Q: The target is a RelE/ParE family toxin from a Flavobacterium type II toxin-antitoxin system: MIADKVAETIFNSTEILKTQPEIFKLDTQKVNNDGSFRIYYVYDYSISYRITDNSIQILRVRHNARKSKKLPWKT

The starting antibody Fv is: VH: EVQLQQSGGELAKPGASVKMSCKSSGYTSTYETMHWAKQAAGAGLEWIGYINPQTGRTAYNAAFKGKATLAADKSSSTAYMAAAALTSEDSAVYYCARLSDDGGLYWGQGTTLTVSS VL: DVLMTQAPLTLPVSLGDQASISCRSSQASKNPVLRQLIEWYLQKPGQSPALLIYKVSNRASGVPDRFSGSGSGTDFTLKISRVEAEDLGVYYCFQLMQSPNTFGGGTKLEIK

In silico complex, binder last:
């Protein structure tokens, strides 16, 4: 139930990207970002996306569960 | 800290064209989205659109399509707004405003355009 | 288009008073994140707009804590707990939840 509502919210949040794909900030973690890699947040999820000539690509949806895990950083 | 320096005021005749500029200083801010807005005398603010200065990609308020053209020169960290076929209704202060890392807009000082015969 | 309606149009106050400015959107996004893309700006006389509040309630850097924002759905409020002379000017709300982005009509805060 909660997961279904979160999934629906994430899907619906992409509607603004059809008209204003650059409304959200640059993804500063992306090396060699040409202005096309952007990131925003829905609840505790981060949504990373890429703007191409013909599409908006949702690259990653990641839960930010900071207090439940400590993973080593890797590139 | 980011600073936005807009070009000087313009006096134009009806039917002419103008091009105004907005120069960014500050290394992280030169990559963020640049918005433009209009404020006619005695009126509120109107959103014109934005430009991605890295790619030249734009989004426009439909009310300003055909009137305003946004451009950017990444090498000089300068964004531009051009307006053509000017009328007295185009007289206003025009602002550039850059998207901040925190999510709001950081505004330039404005460029005053006066269109009179 | 989303219409942003501000009230009051003019708000006369004495220094030290509490002030409250409302902003109402004509529609709400179904998305909770997009509904929170509401900002407040102050335009002091002769100056450009300056950011006060982003995402409904977050104060921008350097903004005094006497400014607070709140709201949800279609109803948003900016409060000033103790008005100072430097707070005078025109306040605008701004929505980024739907294109075209739109400003409220403004609320002029002035001394009685």
């Amino acid at each position: 139930m909660i997961a279904d509502k979160v999934a629906e919210t994430i899907f619906n949040s992409t509607e603004i990207l059809k008209t204003q794909p650059e409304i959200f900030k640059l993804d500063t973690q992306k090396v060699n970002n040409d202005g096309s890699f952007r990131i925003y947040y829905v609840y505790d999820y981060s949504i990373s996306y890429r703007i191409t000539d013909n599409s908006i690509q949702i690259l990653r949806v990641r839960h930010n569960a900071r207090k439940s895990k400590k993973l080593p950083w890797k590139t | 800290e980011v600073q936005l320096q807009q070009s000087g005021g313009e006096l134009a005749k009806p039917g002419a064209s103008v091009k105004m500029s907005c120069k960014s200083s500050g290394y992280t801010s030169t990559y963020e989205t640049m918005h433009w807005a209009k404020q006619a005398a005695g009126a509120g603010l109107e959103w014109i659109g934005y430009i991605n200065p890295q790619t030249g990609r734009t989004a426009y308020n439909a009310a300003f399509k055909g009137k305003a053209t946004l451009a950017a020169d990444k090498s000089s960290s300068t964004a531009y707004m051009a307006a053509a076929a000017l009328t007295s209704e185009d007289s206003a202060v025009y602002y550039c405003a850059r998207l901040s890392d925190d999510g709001g807009l950081y505004w330039g000082q404005g460029t005053t355009l006066t269109v009179s015969s | 288009d989303v219409l942003m309606t501000q009230a009051p149009l003019t708000l006369p106050v004495s220094l030290g008073d509490q002030a409250s400015i409302s902003c109402r959107s004509s529609q709400a996004s179904k998305n909770p994140v997009l509904r929170q893309l509401i900002e407040w700006y102050l335009q002091k006389p002769g100056q450009s707009p300056a950011l006060l509040i982003y995402k409904v309630s977050n104060r921008a850097s350097g903004v005094p804590d006497r400014f607070s924002g709140s709201g949800s759905g279609t109803d948003f409020t900016l409060k000033i707990s103790r008005v100072e002379a430097e707070d005078l000017g025109v306040y605008y709300c701004f929505q980024l939840m739907q294109s075209p982005n739109t400003f409220g009509g403004g609320t002029k805060l002035e001394i009685k």

Where is the site?

A: It spans the helix from Thr9 to Thr19, the loop from Gln20 to Leu26, and residues from Asn33 to Tyr43. Target residues are unprefixed; H: and L: mark the heavy and light chains, each numbered sequentially. All structures and binding effects are computed and would need experimental confirmation.

Q: The starting design has no reliable pose, so its contacts are unknown. Briefly: H:Glu32Gln with L:Leu34Ile, and binding?

A: Predicted to improve, making this the incumbent. L:Ile34 rests against Ser13 and Ile16, and H:Gln32 grazes Arg38. The branched isoleucine may suit the helix surface, though either mutation could be responsible.

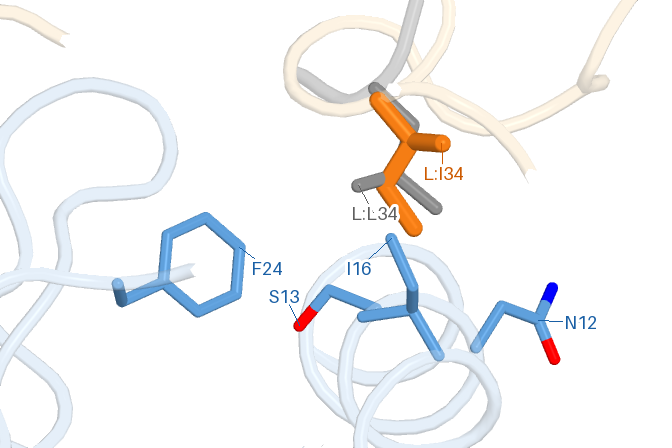
L:Leu34Ile near Ser13 and Ile16, with old side chains gray, new ones orange and target residues blue. These views use one predicted model apiece and draw its polar contacts as dashes; the discussion ignores those that don't recur across predictions.

Q: H:Thr55 has no lasting contact, while H:Arg57 lies against Pro21 and forms a salt bridge with Glu22. Would H:Thr55Leu with H:Arg57Asn hurt binding?

A: No, likely no real effect, so the incumbent stays. H:Leu55 meets Ser36 and Ile51, while H:Asn57 and H:Thr33 hydrogen-bond to Glu22. These gains may offset the lost salt bridge.

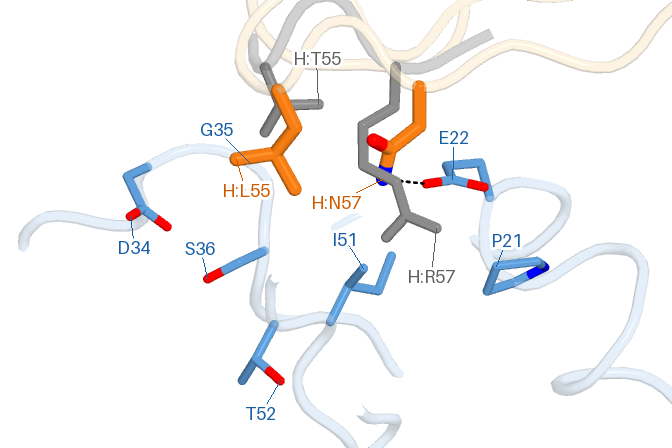
H:Arg57Asn and H:Thr55Leu with Pro21, Glu22, Ser36 and Ile51.

Q: H:Thr33 sits against Glu22, and H:Gln54 has no regular partner. Does the H:Thr33Lys, H:Gln54Leu variant retain less affinity than the incumbent?

A: Yes, far less is predicted, and it cannot be placed reliably. Lysine could complement Glu22 in charge but may be too long for this spot.

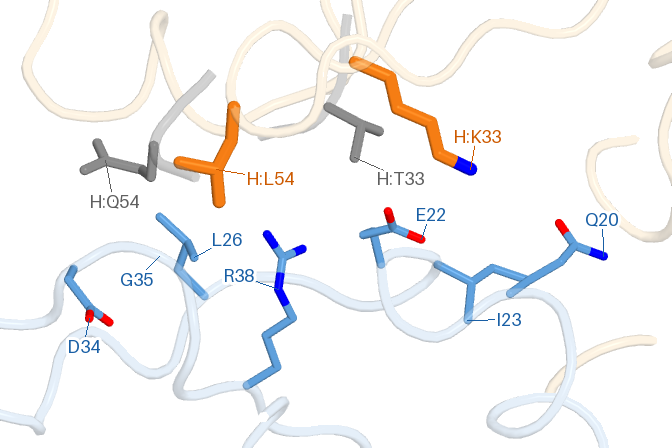
H:Thr33Lys and H:Gln54Leu with Glu22, Asp34 and Arg38.

Q: H:Tyr50 brushes Gln20, and L:Leu96 lies against Ile23. Does H:Tyr50Phe with L:Leu96Asn improve complementarity?

A: No, modelled binding is about unchanged, and neither is kept. H:Phe50 leans on Gln20. L:Asn96 still meets Ile23, perhaps because it resembles leucine in shape, and its backbone hydrogen-bonds to Gln20.

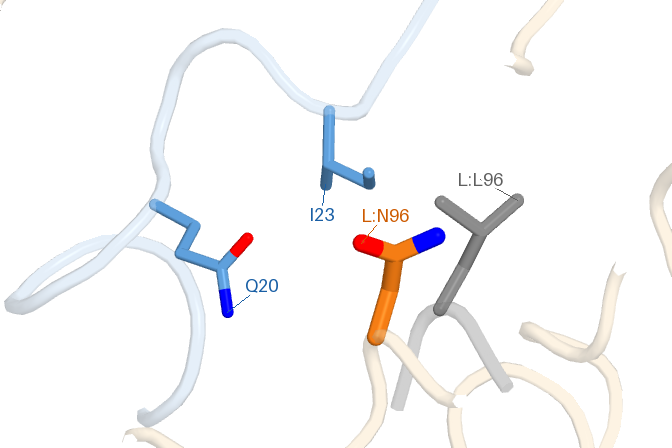
L:Leu96Asn beside Gln20 and Ile23.

Q: H:Tyr31 has no stable contact, H:Gln32 skims Arg38, and H:Arg57 engages Pro21 and Glu22. Briefly: H:Tyr31Val, H:Gln32Ala and H:Arg57Tyr, and binding?

A: Predicted to suffer, with the pose now uncertain. Tyrosine cannot supply the charge that pairs with Glu22, one possible cause among these mutations.

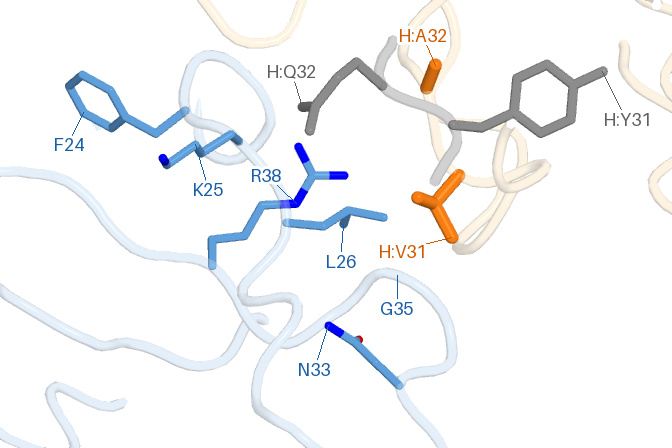
H:Tyr31Val and H:Gln32Ala near Leu26 and Arg38, overlaid on the earlier pose.

Q: Would H:Tyr31Asn with H:Gln32His hurt, given only that light touch on Arg38 between them?

A: Yes, it's predicted to hurt, and no dependable pose emerges. The sparse original contacts don't explain why.

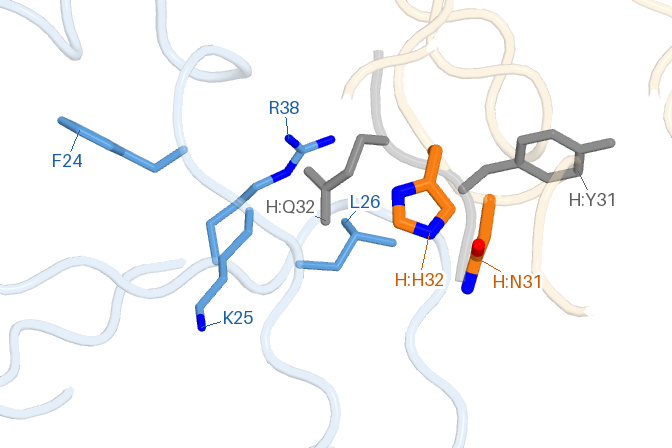
H:Tyr31Asn and H:Gln32His near Phe24, Leu26 and Arg38, overlaid on the earlier pose.

Q: H:Arg57 pairs with Glu22, and L:Pro32 nestles against Thr9 and Tyr43. Does the H:Arg57Tyr, L:Pro32Asp variant retain less affinity?

A: Yes, less is expected, again without a trustworthy pose. Both H:Tyr57 variants fare poorly, though neither isolates it. Aspartate also puts a charge where proline offered a rigid, nonpolar ring.

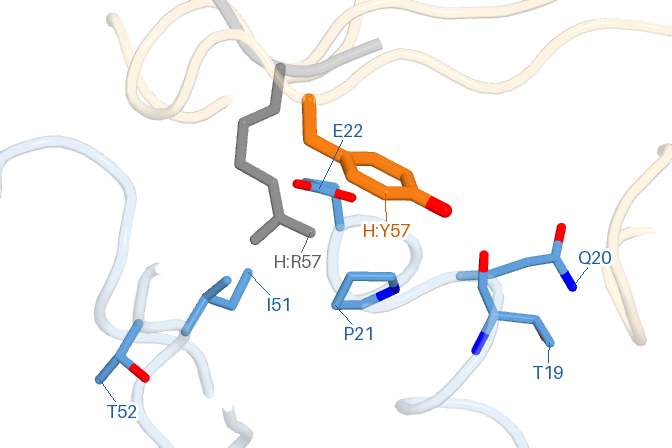
H:Arg57Tyr near Pro21 and Glu22, overlaid on the earlier pose.

Q: L:Ser99 just reaches Gln20. Does L:Ser99Leu improve complementarity?

A: Yes, predicted binding improves greatly, giving a new incumbent. L:Leu99 settles against Thr19 and Gln20, probably covering nonpolar parts of these polar residues that serine is too short to bury. As the only mutation, it earns the credit.

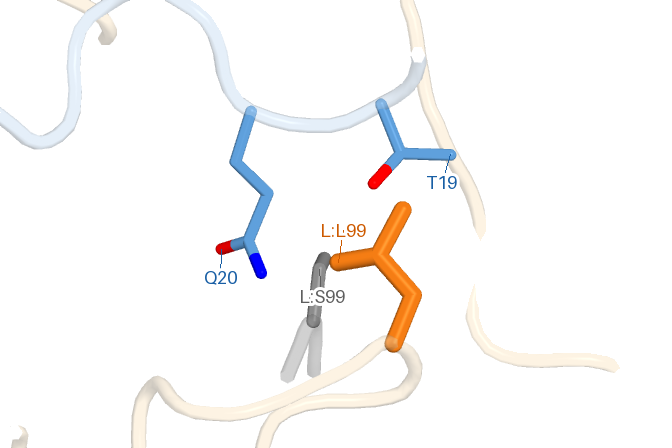
L:Ser99Leu beside Thr19 and Gln20.

Q: H:Tyr31 now lies against Asp34, Gly35, Ser36 and Ile51, while H:Gln32 grazes Glu22 and Arg38. Briefly: H:Tyr31Thr with H:Gln32Arg, and binding?

A: No real effect is predicted, so the incumbent stands. H:Thr31 makes only glancing contacts, and H:Asp101 leaves Leu26. H:Arg32 hydrogen-bonds to the Phe24 backbone but approaches the like-charged Arg38, so gains and losses may cancel.

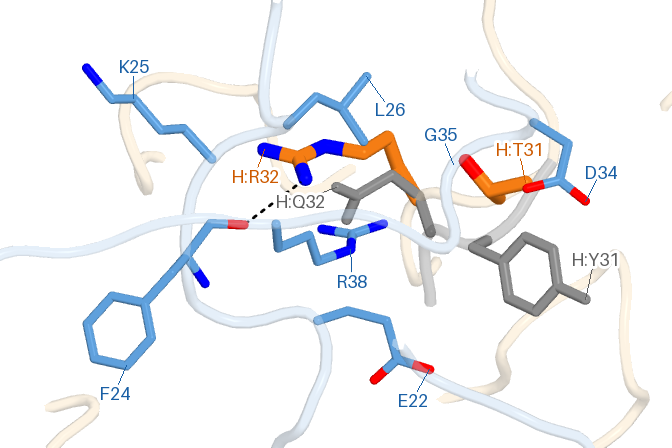
H:Tyr31Thr and H:Gln32Arg with Phe24, Asp34, Gly35 and Arg38.

Q: H:Tyr31 covers that same patch, H:Gln54 brushes Asp53, and L:Asn101 hydrogen-bonds to Gln20. Would H:Tyr31Thr, H:Gln54Asn and L:Asn101Leu together hurt?

A: Yes, they're predicted to. H:Asn54 meets Asp34 and Gly35, but H:Thr31 and L:Leu101 only skim the target. The pose shifts, costing contacts with Ile23 and Leu26, which may explain the decline.

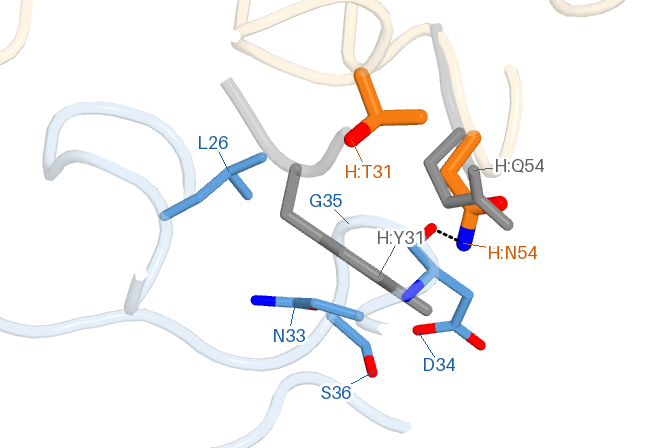
H:Tyr31Thr and H:Gln54Asn near Asp34 and Gly35, with the old binder overlaid on the new pose.

Q: H:Ser29 lightly touches Leu26 and Gly35. Does a variant combining H:Ser29Phe with the same H:Gln54Asn and L:Asn101Leu retain less affinity?

A: No, it's predicted to hold more, and it becomes the incumbent. H:Phe29 and H:Asn54 have no persistent contact, and L:Leu101 only grazes Gln20. H:Tyr31 trades Ser36 and Ile51 for a hydrogen bond to the Asn33 backbone, while H:Asp101 moves from Leu26 to Lys25. The benefit may be indirect, through how the loops sit.

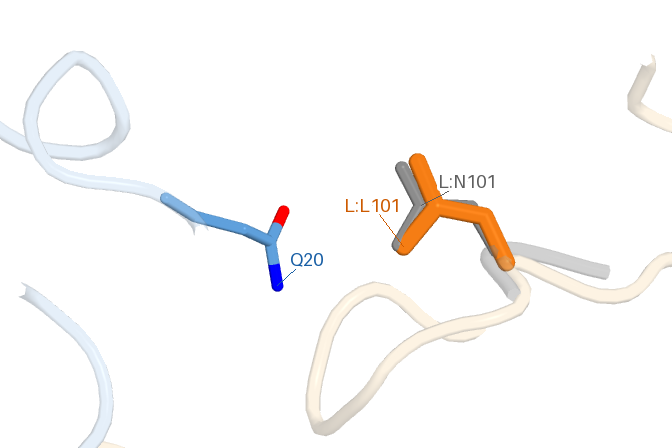
L:Asn101Leu beside Gln20.

Q: H:Asn54 has no partner, and H:Leu99 presses against Glu22 and Ile23. Does H:Asn54Gln with H:Leu99Ala improve complementarity?

A: Yes, computed binding improves, and both carry forward. The restored H:Gln54 brushes Asp34, while H:Ala99 has no lasting contact. H:Tyr50 switches its hydrogen bond from the Thr19 backbone to Glu22, and H:Asp101 gains one to the Leu26 backbone. Removing bulk may let these neighbors settle better.

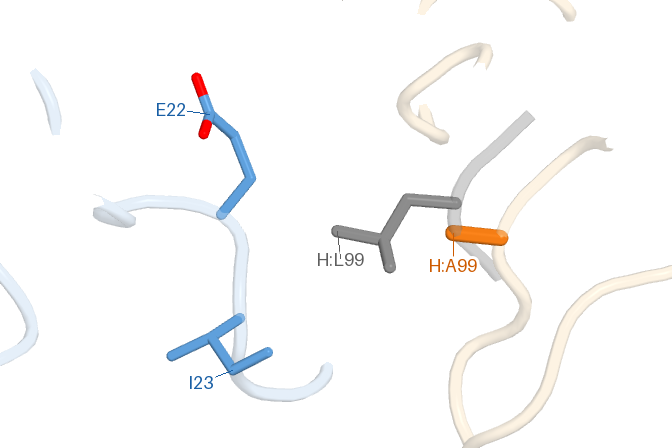
H:Leu99Ala near Glu22 and Ile23.

Q: L:Leu96 rests against Ile23 and hydrogen-bonds to Gln20 through its backbone; L:Gln98 skims Gln20. Briefly: L:Leu96His with L:Gln98Ser, and binding?

A: Predicted to be much weaker. The Gln20 contacts survive, but L:His96 loses Ile23, and H:Asp101 loses Leu26, despite some gains elsewhere. Since asparagine was tolerated earlier, histidine's ring shape seems a likelier problem than polarity, though L:Ser98 may contribute.

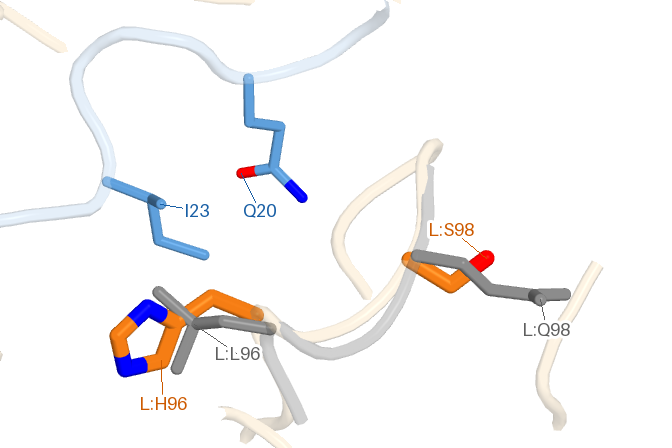
L:Leu96His and L:Gln98Ser beside Gln20 and Ile23.

Q: H:Tyr31 contacts Leu26, Asp34 and Gly35, with hydrogen bonds to Asn33 and Arg38; L:Ile34 meets Ile16. Would H:Tyr31Phe with L:Ile34Leu hurt?

A: Yes, it's predicted to hurt. Lacking the hydroxyl, H:Phe31 loses the Asn33 bond but keeps the rest. L:Leu34 still meets Ile16, though perhaps less snugly. Either could account for the drop.

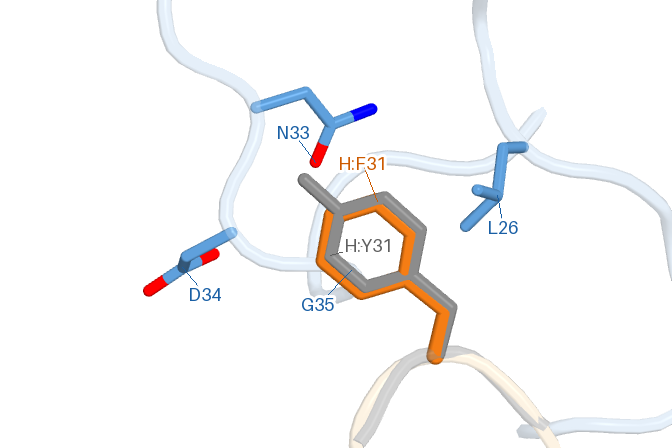
H:Tyr31Phe with Leu26, Asn33, Asp34 and Gly35.

Q: H:Asp101 lies along Lys25 and Leu26, bonding to the latter's backbone, and L:Pro32 sits against Thr9 and Tyr43. Does the H:Asp101Ser, L:Pro32Lys variant retain less affinity?

A: Yes, less is predicted. H:Ser101 only grazes Lys25, and L:Lys32 only grazes Tyr43. Serine is probably too short to reach Leu26, and flexible lysine may be a poor substitute for proline's ring.

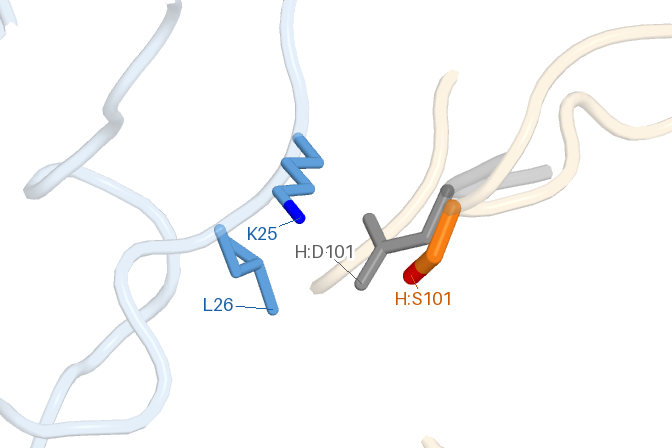
H:Asp101Ser beside Lys25 and Leu26.

Q: H:Asn52 hydrogen-bonds to Glu22, and H:Asp101 holds Lys25 and Leu26. Does H:Asn52Phe with H:Asp101Asn improve complementarity?

A: No, predicted binding is about the same, and the incumbent stays. H:Asn101 keeps aspartate's contacts, suggesting that shape and hydrogen bonding matter more than charge there. H:Phe52 touches Glu22 without the bond, perhaps offset by a new one from H:Arg57 to the Thr19 backbone.

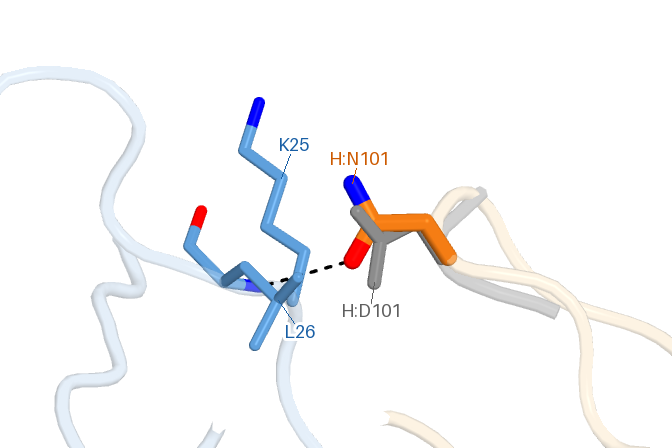
H:Asp101Asn beside Lys25 and Leu26.

Q: H:Tyr31 still spans Leu26, Asn33 to Gly35, and Arg38, while H:Gln54 brushes Asp34. Briefly: H:Tyr31Thr with H:Gln54Asn, and binding?

A: No real effect is expected, and neither is kept. H:Thr31 retains Leu26, Gly35 and its backbone bond to Arg38 but loses Asn33 and Asp34. H:Asn54 bonds to the Asp34 backbone, possibly compensating. The tyrosine hydroxyl therefore seems replaceable.

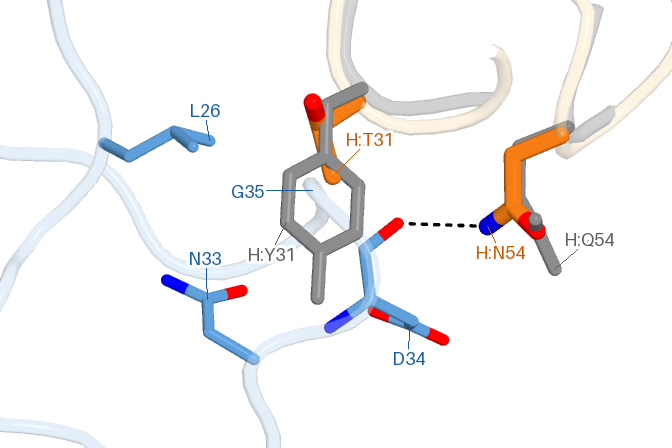
H:Tyr31Thr and H:Gln54Asn with Leu26, Asn33, Asp34 and Gly35.

Q: Which design is best overall?

A: The one carrying H:Ser29Phe, H:Glu32Gln, H:Leu99Ala, L:Leu34Ile, L:Ser99Leu and L:Asn101Leu. It has a confidently modelled interface and is predicted to bind far better than the start: VH: EVQLQQSGGELAKPGASVKMSCKSSGYTFTYQTMHWAKQAAGAGLEWIGYINPQTGRTAYNAAFKGKATLAADKSSSTAYMAAAALTSEDSAVYYCARASDDGGLYWGQGTTLTVSS VL: DVLMTQAPLTLPVSLGDQASISCRSSQASKNPVIRQLIEWYLQKPGQSPALLIYKVSNRASGVPDRFSGSGSGTDFTLKISRVEAEDLGVYYCFQLMQLPLTFGGGTKLEIK

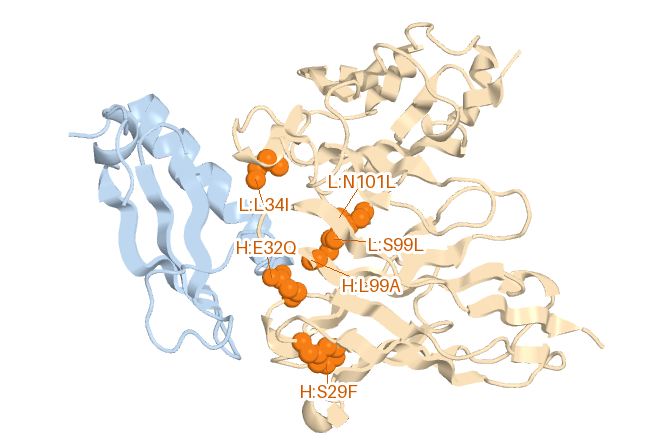
The final complex, with the target pale blue, the binder pale orange and mutated side chains as orange spheres.

Q: What does this target want from a binder?

A: The predictions favor nonpolar side chains along the helix and the adjoining loop. The clearest case is L:Leu99 against Thr19 and Gln20. Alongside it are L:Ile34 on Ile16, L:Pro32 on Thr9 and Tyr43, L:Val33 on Phe24 and Val42, and a leucine-shaped residue at L:96 on Ile23. L:Asn31 adds a hydrogen bond to the Thr9 backbone.

On the heavy chain, they favor surrounding Glu22 with polar partners: H:Arg57, H:Tyr50, H:Asn52 and a compact H:Thr33, with a small residue at H:99. Aspartate or asparagine at H:101 reaches the Leu26 backbone, and H:Tyr31 covers Leu26 and the loop from Asn33 to Gly35.

They disfavor charged residues at L:32, lysine at H:33, tyrosine at H:57, histidine at L:96 and serine at H:101. Each of those comes with other mutations, so the individual warnings remain tentative.